User: What is the target, and where does the binder sit on it?

Expert: It is tRNA(adenine(34)) deaminase from Natronomonas, or possibly one domain of it. The site is mostly loops and adjoining helices, mixing charged residues, exposed backbone and hydrophobic patches. Every structure and outcome here comes from computational prediction, with nothing measured.

User: The target sequence is MPDFERFDHESHMAEAIDLAREAVDRGDRPFGSVLVVGDEVVMRESNRVLTEDDVRRHPELHLAYRALRELDAETRAEAVMYTSTEPCPMCSGGMRYAGFGRVVYSVGADEVVEFAGGEPATRASEILDCPVVGGVANEAGRAVHESFW

The starting design, an 88-residue minibinder, is VSERERKLRRAERRVSRRLRRELRRTGRRYLTSREVYEVFREEHEKIFGMPIEEAGRLVREKGLPGETPASLFHRLLRRYRPPLPPYQ

Predicted structure:
């Protein structure tokens, strides 16, 4: 098992948050993600749901899809997903099938309700079977949502 | 009214004309977000001479007041497509 505690969580999350800003600049919603293996970013995605008219284009789900196609199971189990916002139930299900070693988010689903309204989604930790850690770079992550909603 | 604001209003008029024409041609009640975005992208790029994402980034980085390219796109979406839930 990789020593996930030694990964540069803040740097990787900053990149995911920057991808969220890129999505907003394009006209999509404020979500971005990176997949990290061996402390190196190997894949990047931003939300494209509106501009591509495809509900599957959440960055987390799309990275899970790409990882399933491009990485073997051992490499996926050593990977960490860094995502600017806690994954929704759809994305959590997809990532569970991808078998990532850990999921790290900045802004929780309970916090998104503060910006966008509605009801809190089922939490990612209730669906995923790997460790889930929230709150990394939370102030920076929230700032993208504050400027959007 | 700034030059940028005039360009955004011009883009909005050109996009709206094309979207209404498409609705009349097809008889549909509304369009997909991709259909709205593709028309918006085309008209915006013609008027501003750059991709939407680049224009949006410049507005953010320079702190320009008023509507962004993205906010105009979302206003057009609400008019031509039902709103999406927050996470979709």
């Amino acid at each position: 098992m990789p020593d996930f505690e030694r990964f540069d969580h803040e740097s990787h999350m900053a990149e995911a948050i920057d991808l969220a800003r890129e999505a907003v600049d394009r006209g999509d919603r404020p979500f971005g993600s990176v997949l990290v293996v061996g402390d190196e970013v190997v894949m990047r995605e931003s939300n494209r749901v509106l501009t591509e008219d495809d509900v599957r284009r959440h960055p987390e789900l799309h990275l899970a899809y790409r990882a399933l196609r491009e990485l073997d199971a051992e490499t996926r189990a050593e990977a960490v997903m860094y995502t600017s916002t806690e994954p929704c139930p759809m994305c959590s299900g997809g990532m569970r099938y991808a078998g990532f070693g850990r999921v790290v988010y900045s802004v929780g689903a309970d916090e998104v309700v503060e910006f966008a309204g509605g009801e809190p989604a089922t939490r990612a930790s209730e669906i995923l079977d790997c460790p889930v850690v929230g709150g990394v770079a939370n102030e920076a992550g929230r700032a993208v949502h504050e400027s959007f909603w | 009214v700034s030059e940028r604001e005039r360009k955004l209003r011009r883009a909005e008029r050109r996009v709206s004309r094309r979207l209404r024409r498409e609705l009349r041609r097809t008889g549909r009640r509304y369009l997909t977000s991709r259909e709205v975005y593709e028309v918006f992208r085309e008209e915006h790029e013609k008027i501003f001479g750059m991709p939407i994402e680049e224009a949006g980034r410049l507005v953010r980085e320079k702190g320009l007041p008023g509507e962004t390219p993205a906010s105009l796109f979302h206003r057009l979406l609400r008019r031509y497509r039902p709103p999406l839930p927050p996470y979709q």

How do they meet?

Expert: The binder's second helix lies against target residues 50 to 53. Its third and fourth helices meet the target's Arg21 to Gly27, and its tail reaches target Arg29, Phe31 and Val112. Each trial mutates the template, meaning the best design so far.

User: What do E53M and G56E do in the first trial?

Expert: They bring a large predicted loss. Binder Glu53 rests against target Arg26, and Gly56 grazes target Asp25. The variant cannot be placed reliably, but removing an acid near the arginine and adding one near the aspartate may both be unfavorable.

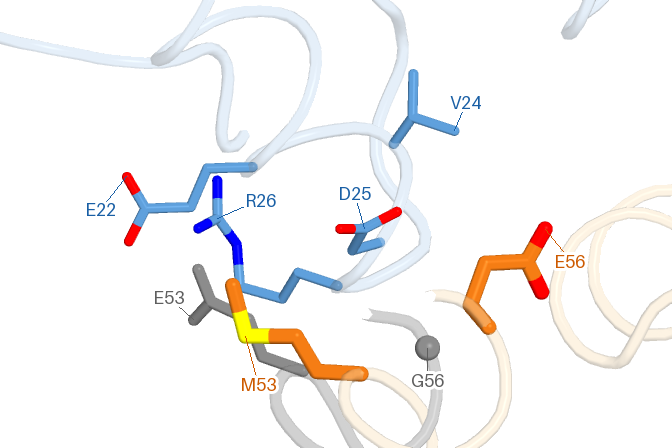
E53M and G56E near target Asp25 and Arg26, with old side chains gray, new ones orange and target residues blue. In every panel, a dashed line is a polar contact in that particular model; the text goes by what most predictions agree on, which may be fewer bonds.

User: What about R34Y, R81E, P86L and Q88N?

Expert: This variant is expected to be a much weaker binder, and its placement is uncertain. In the template, Arg34 hydrogen-bonds to the backbone of target Glu52, and Arg81 forms a salt bridge with target Asp53. Both positive charges go, and an acid arrives that could repel this acidic loop. The two replaced tail residues make only light contacts.

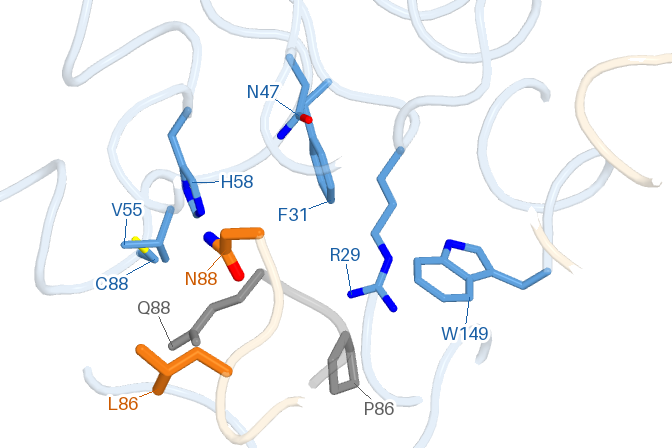
Q88N and P86L, laid onto the earlier pose, near target Arg29, Val55 and Trp149.

User: And P85A with Y87E?

Expert: The pair is predicted to bind worse. Binder Pro85 hydrogen-bonds through its backbone to target Arg29, while Tyr87 lies against target Phe31 and Val112. Neither replacement keeps a lasting contact, and binder Leu84 leaves target Leu50. The tail may need proline's stiffness, the aromatic ring, or both.

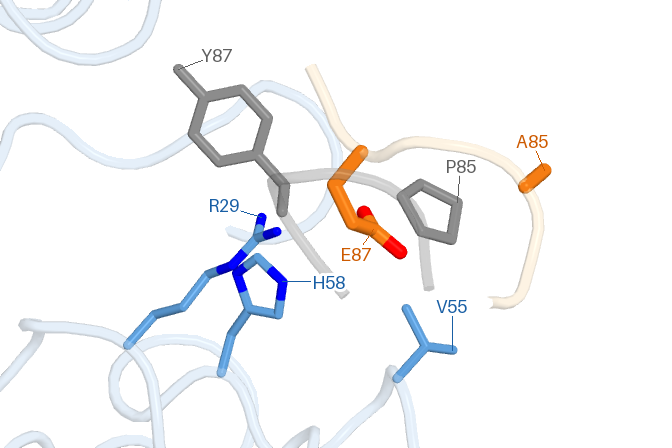
Y87E and P85A near target Arg29, Val55 and His58, with the old binder laid onto the new pose.

User: How do T32K, F73Q, L84E and P86V fare?

Expert: By the model, binding becomes far less likely, and no dependable arrangement emerges. Binder Phe73 covers target Gly27 and Leu84 meets target Leu50, so polar replacements plausibly cost hydrophobic contact. Binder Thr32 and Pro86 only brush the target, though their mutations could contribute too.

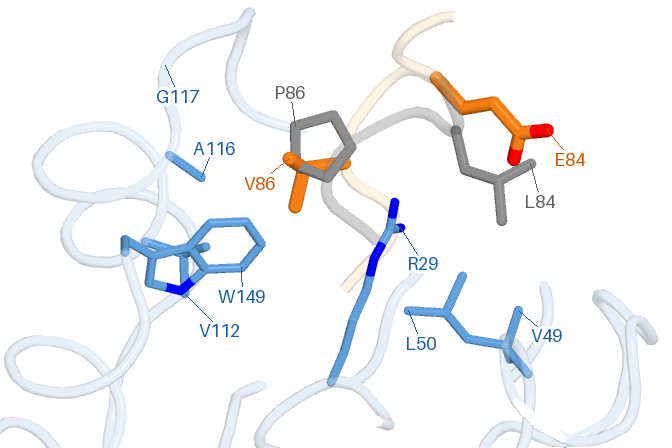
P86V and L84E near target Arg29, Leu50 and Ala116.

User: What happens with E53N and P85N?

Expert: The result is a predicted loss. Binder Asn53 still touches target Arg26, but without a complementary charge, and Tyr37 loses its hydrogen bond to that arginine's backbone. Binder Asn85 drops the bond to target Arg29. Although the binder's Gln88 picks one up, that apparently does not compensate.

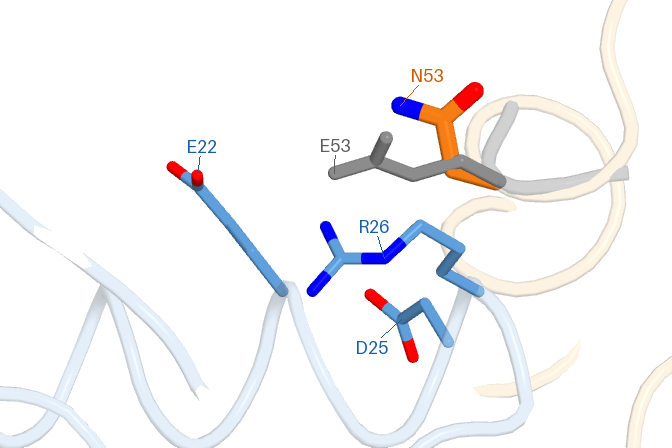
E53N near target Glu22, Asp25 and Arg26.

User: What of E53L, R57N, R60A and Y87H?

Expert: The design is predicted to bind much worse, with no trustworthy pose. These mutations remove the acid beside target Arg26, binder Arg60's salt bridge to target Asp25, and Arg57's glancing contact with that aspartate. They also shrink the ring against target Phe31. Any of these could matter.

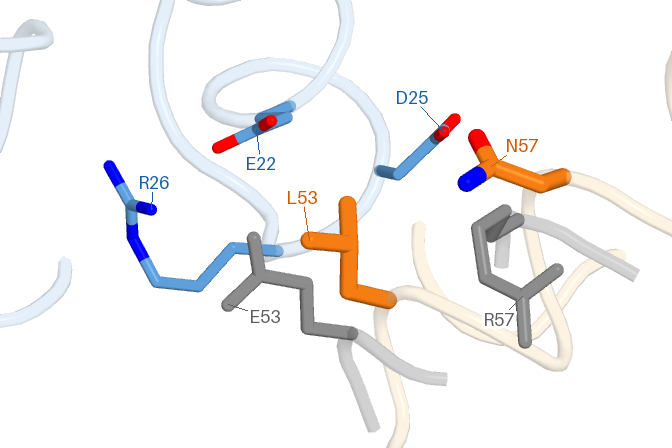
E53L and R57N near target Asp25 and Arg26.

User: How about T32E with I52A?

Expert: A much weaker binder is expected. Binder Glu32 puts a negative charge close to target Asp53, where threonine is neutral. Binder Ile52 leans on target Arg26, whereas alanine merely skims target Asp25, and Tyr37's hydrogen bond disappears. Repulsion and lost packing are both plausible causes.

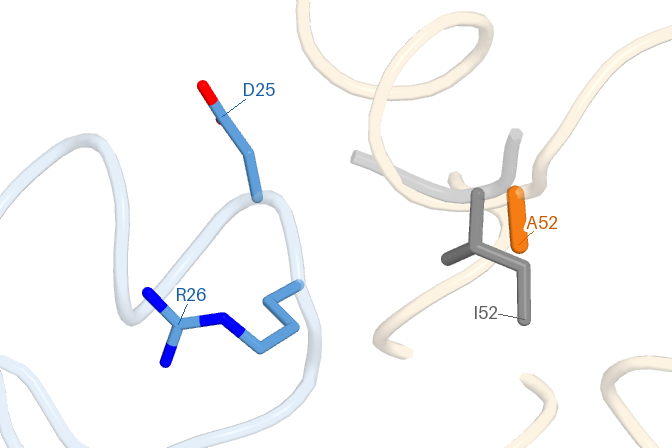
I52A near target Asp25 and Arg26.

User: What do R34Y and L84G give?

Expert: They give a large predicted loss, and the binder shifts position. Its Tyr34 still touches target Glu52 but lacks arginine's charge and hydrogen bond. Binder Gly84 has no side chain to offer target Leu50, and Leu77 loses that leucine too. Binder Tyr37's bond also goes, suggesting a broad loosening.

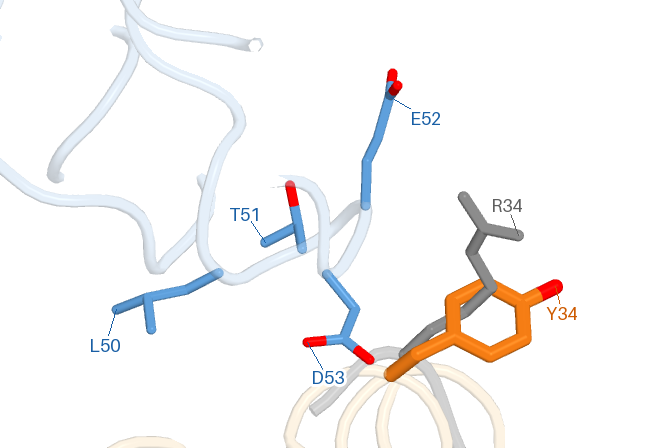
R34Y beside target Leu50, Thr51, Glu52 and Asp53.

User: And R34K, L58E, H74R and R81H?

Expert: This set is expected to make a stronger binder, and it becomes the template. Binder Lys34 trades a backbone hydrogen bond for a salt bridge with target Glu52, also touching target Thr51 and Asp53. Binder Arg74 reaches target Phe148, giving up histidine's bond to target Gly27.

The new contacts seem to outweigh losing binder Arg81's salt bridge and Tyr37's hydrogen bond. Position 58 stays clear of the target, and no mutation can be credited alone.

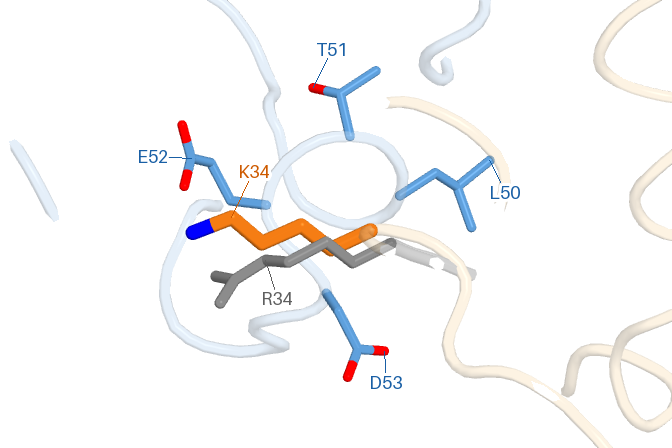
R34K beside target Thr51, Glu52 and Asp53.

User: What follows from R57K and A70N?

Expert: A predicted gain follows, and both mutations are carried forward. Binder Ala70 only skims the target, but asparagine hydrogen-bonds to the backbone of target Val24 and Asp28 and nestles against Val24 and Gly27. Binder Lys57, like the arginine, just grazes target Asp25, so the new amide is the likelier cause.

Elsewhere, binder Tyr37 regains its bond, Arg74 bonds to target Phe148's backbone and Pro86 meets target Gly117, while Ile52 leaves target Arg26.

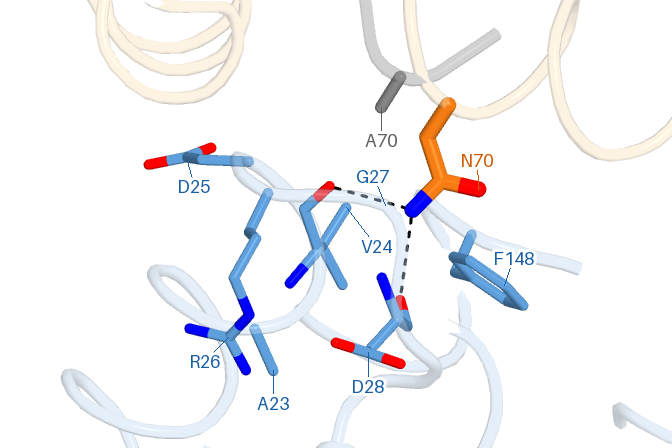
A70N near target Val24, Gly27 and Asp28.

User: How do Y37A and K57H compare?

Expert: They are predicted to bind far worse. Binder Tyr37 spans target Arg26 and Thr51, while alanine reaches only the threonine. Binder Pro86 also slips off target Gly117. Position 57 keeps its faint contact, which points to the missing ring without isolating it.

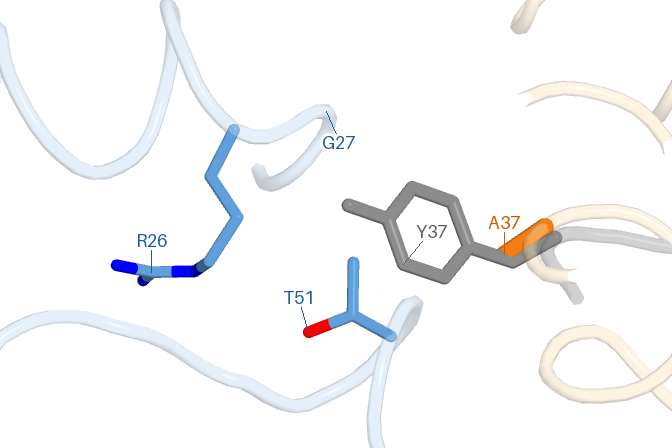
Y37A near target Arg26, Gly27 and Thr51.

User: What about K34E, N70D, R74P and Y87H?

Expert: The model finds binding much less likely and settles on no firm pose. Binder Glu34 would face target Glu52 and Asp53 with like charge, and Asp70 cannot donate asparagine's side-chain hydrogen bonds. Proline at 74 may disrupt the binder's helix, while histidine at 87 offers less hydrophobic surface.

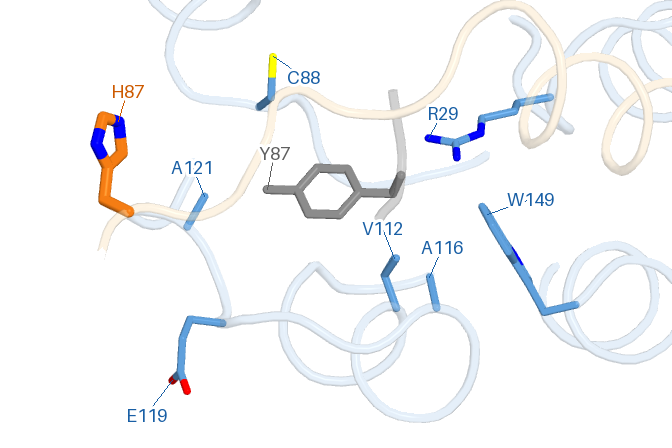
Y87H, laid onto the earlier pose, near target Val112 and Trp149.

User: And R4F with S33A?

Expert: The predicted loss is large. Binder Ser33 hydrogen-bonds to target Leu50's backbone and to Asp53. Alanine makes neither bond, and binder Lys34 loses its salt bridge as well. Position 4 has no persistent target contact either way, so the missing hydroxyl is the likelier explanation.

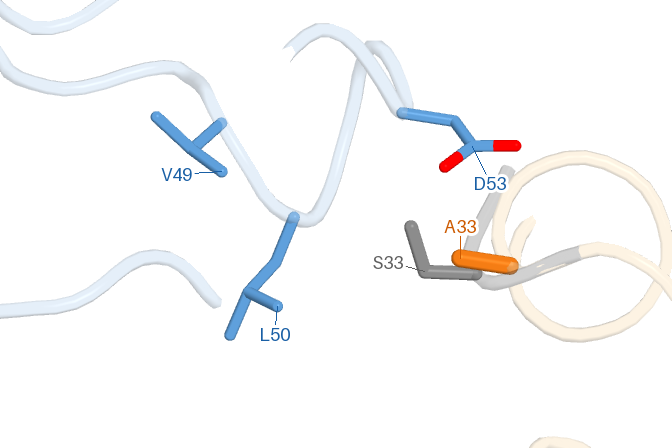
S33A near target Val49, Leu50 and Asp53.

User: What do Y37F and E53D do?

Expert: Predicted binding is about unchanged, and the template stays. Binder Phe37 loses the hydrogen bond but still spans target Arg26 and Thr51, suggesting the ring matters more than the hydroxyl. Binder Asp53 keeps an acid against target Arg26. A new bond from binder Tyr87 to target Glu119's backbone could mask a small cost.

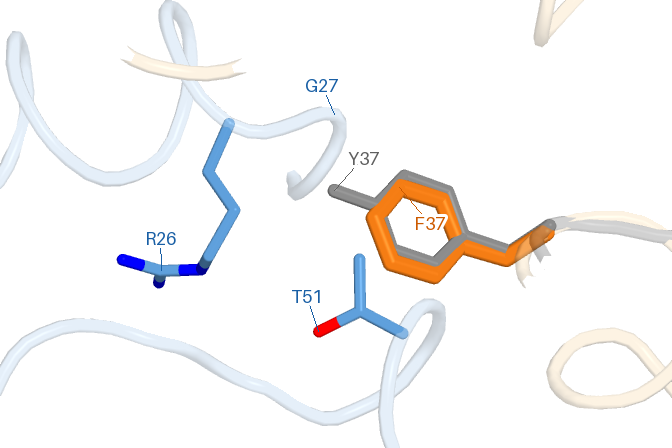
Y37F near target Arg26, Gly27 and Thr51.

User: How do K34R and G56M turn out?

Expert: The pair is expected to be a far weaker binder. Binder Arg34 stays against target Glu52 and Asp53 but lacks lysine's salt bridge. Binder Met56 presses on target Asp25, while Tyr37 loses target Arg26 and Asn70 packs less well against target Val24. Methionine's bulk may wedge the surfaces apart, though the arginine could share responsibility.

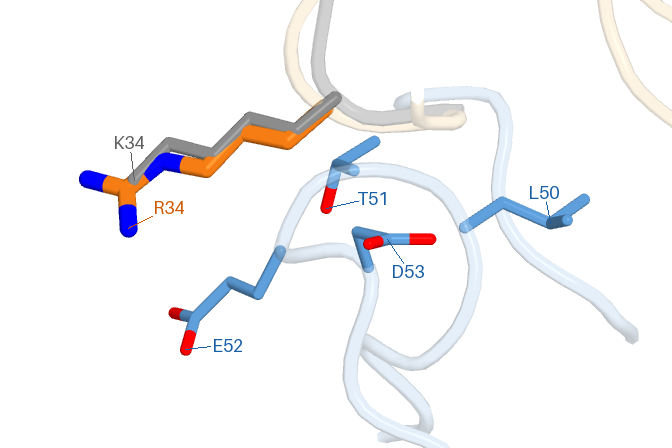
K34R beside target Thr51, Glu52 and Asp53.

User: What about R60Y, N70L, P86K and Q88K?

Expert: They produce a large predicted loss, leaving the placement in doubt. Binder Tyr60 cannot form a salt bridge with target Asp25, and Leu70 lacks the hydrogen-bonding amide. The lysines put charge where binder Pro86 meets target Ala116 and Gly117, and where Gln88 meets target Val49 and Val55. Their separate effects remain unknown.

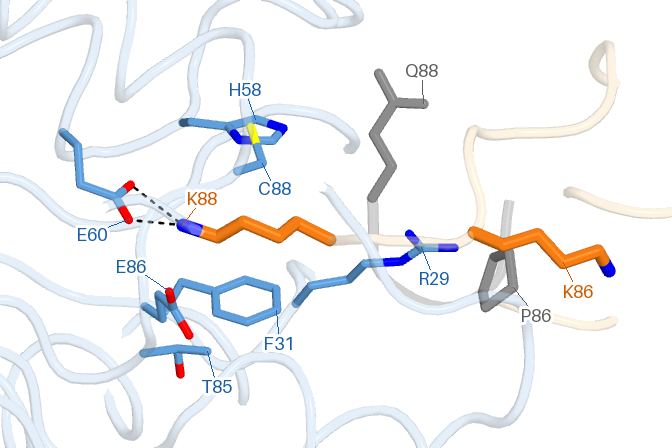
Q88K and P86K near target Arg29, Phe31 and His58.

User: Which design comes out best overall?

Expert: The one carrying R34K, R57K, L58E, A70N, H74R and R81H. It is predicted to bind much better than the starting design, with a confidently modelled interface.

Its sequence is VSERERKLRRAERRVSRRLRRELRRTGRRYLTSKEVYEVFREEHEKIFGMPIEEAGKEVREKGLPGETPNSLFRRLLRRYHPPLPPYQ

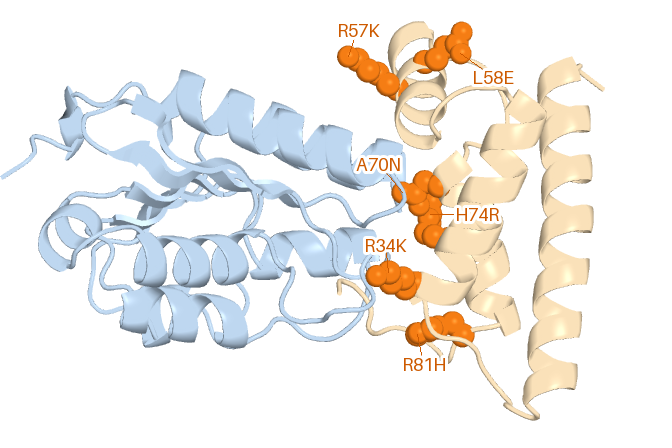
The final complex, with the target pale blue, the binder pale orange and the mutated side chains as orange spheres.

User: So what does this target want from a binder?

Expert: Mutations come in groups here, so single-position preferences are inferences. At the target's Leu50 to Asp53 loop, the predictions favor a small hydroxyl at binder position 33, lysine at 34, and leucines at 77 and 84.

Around target Val24 to Asp28, they favor an aromatic ring at binder position 37, an acid at 53, arginine at 60, asparagine at 70 and phenylalanine at 73. Arginine at 74 extends the interface to target Phe148. In the binder's tail, they favor prolines at 85 and 86, and tyrosine at 87 against target Phe31, Val112 and Trp149.

The predictions argue against acids at binder positions 32 and 34, bulk at 56, charges in the tail, and trimming positions 33, 37 or 84 to alanine or glycine.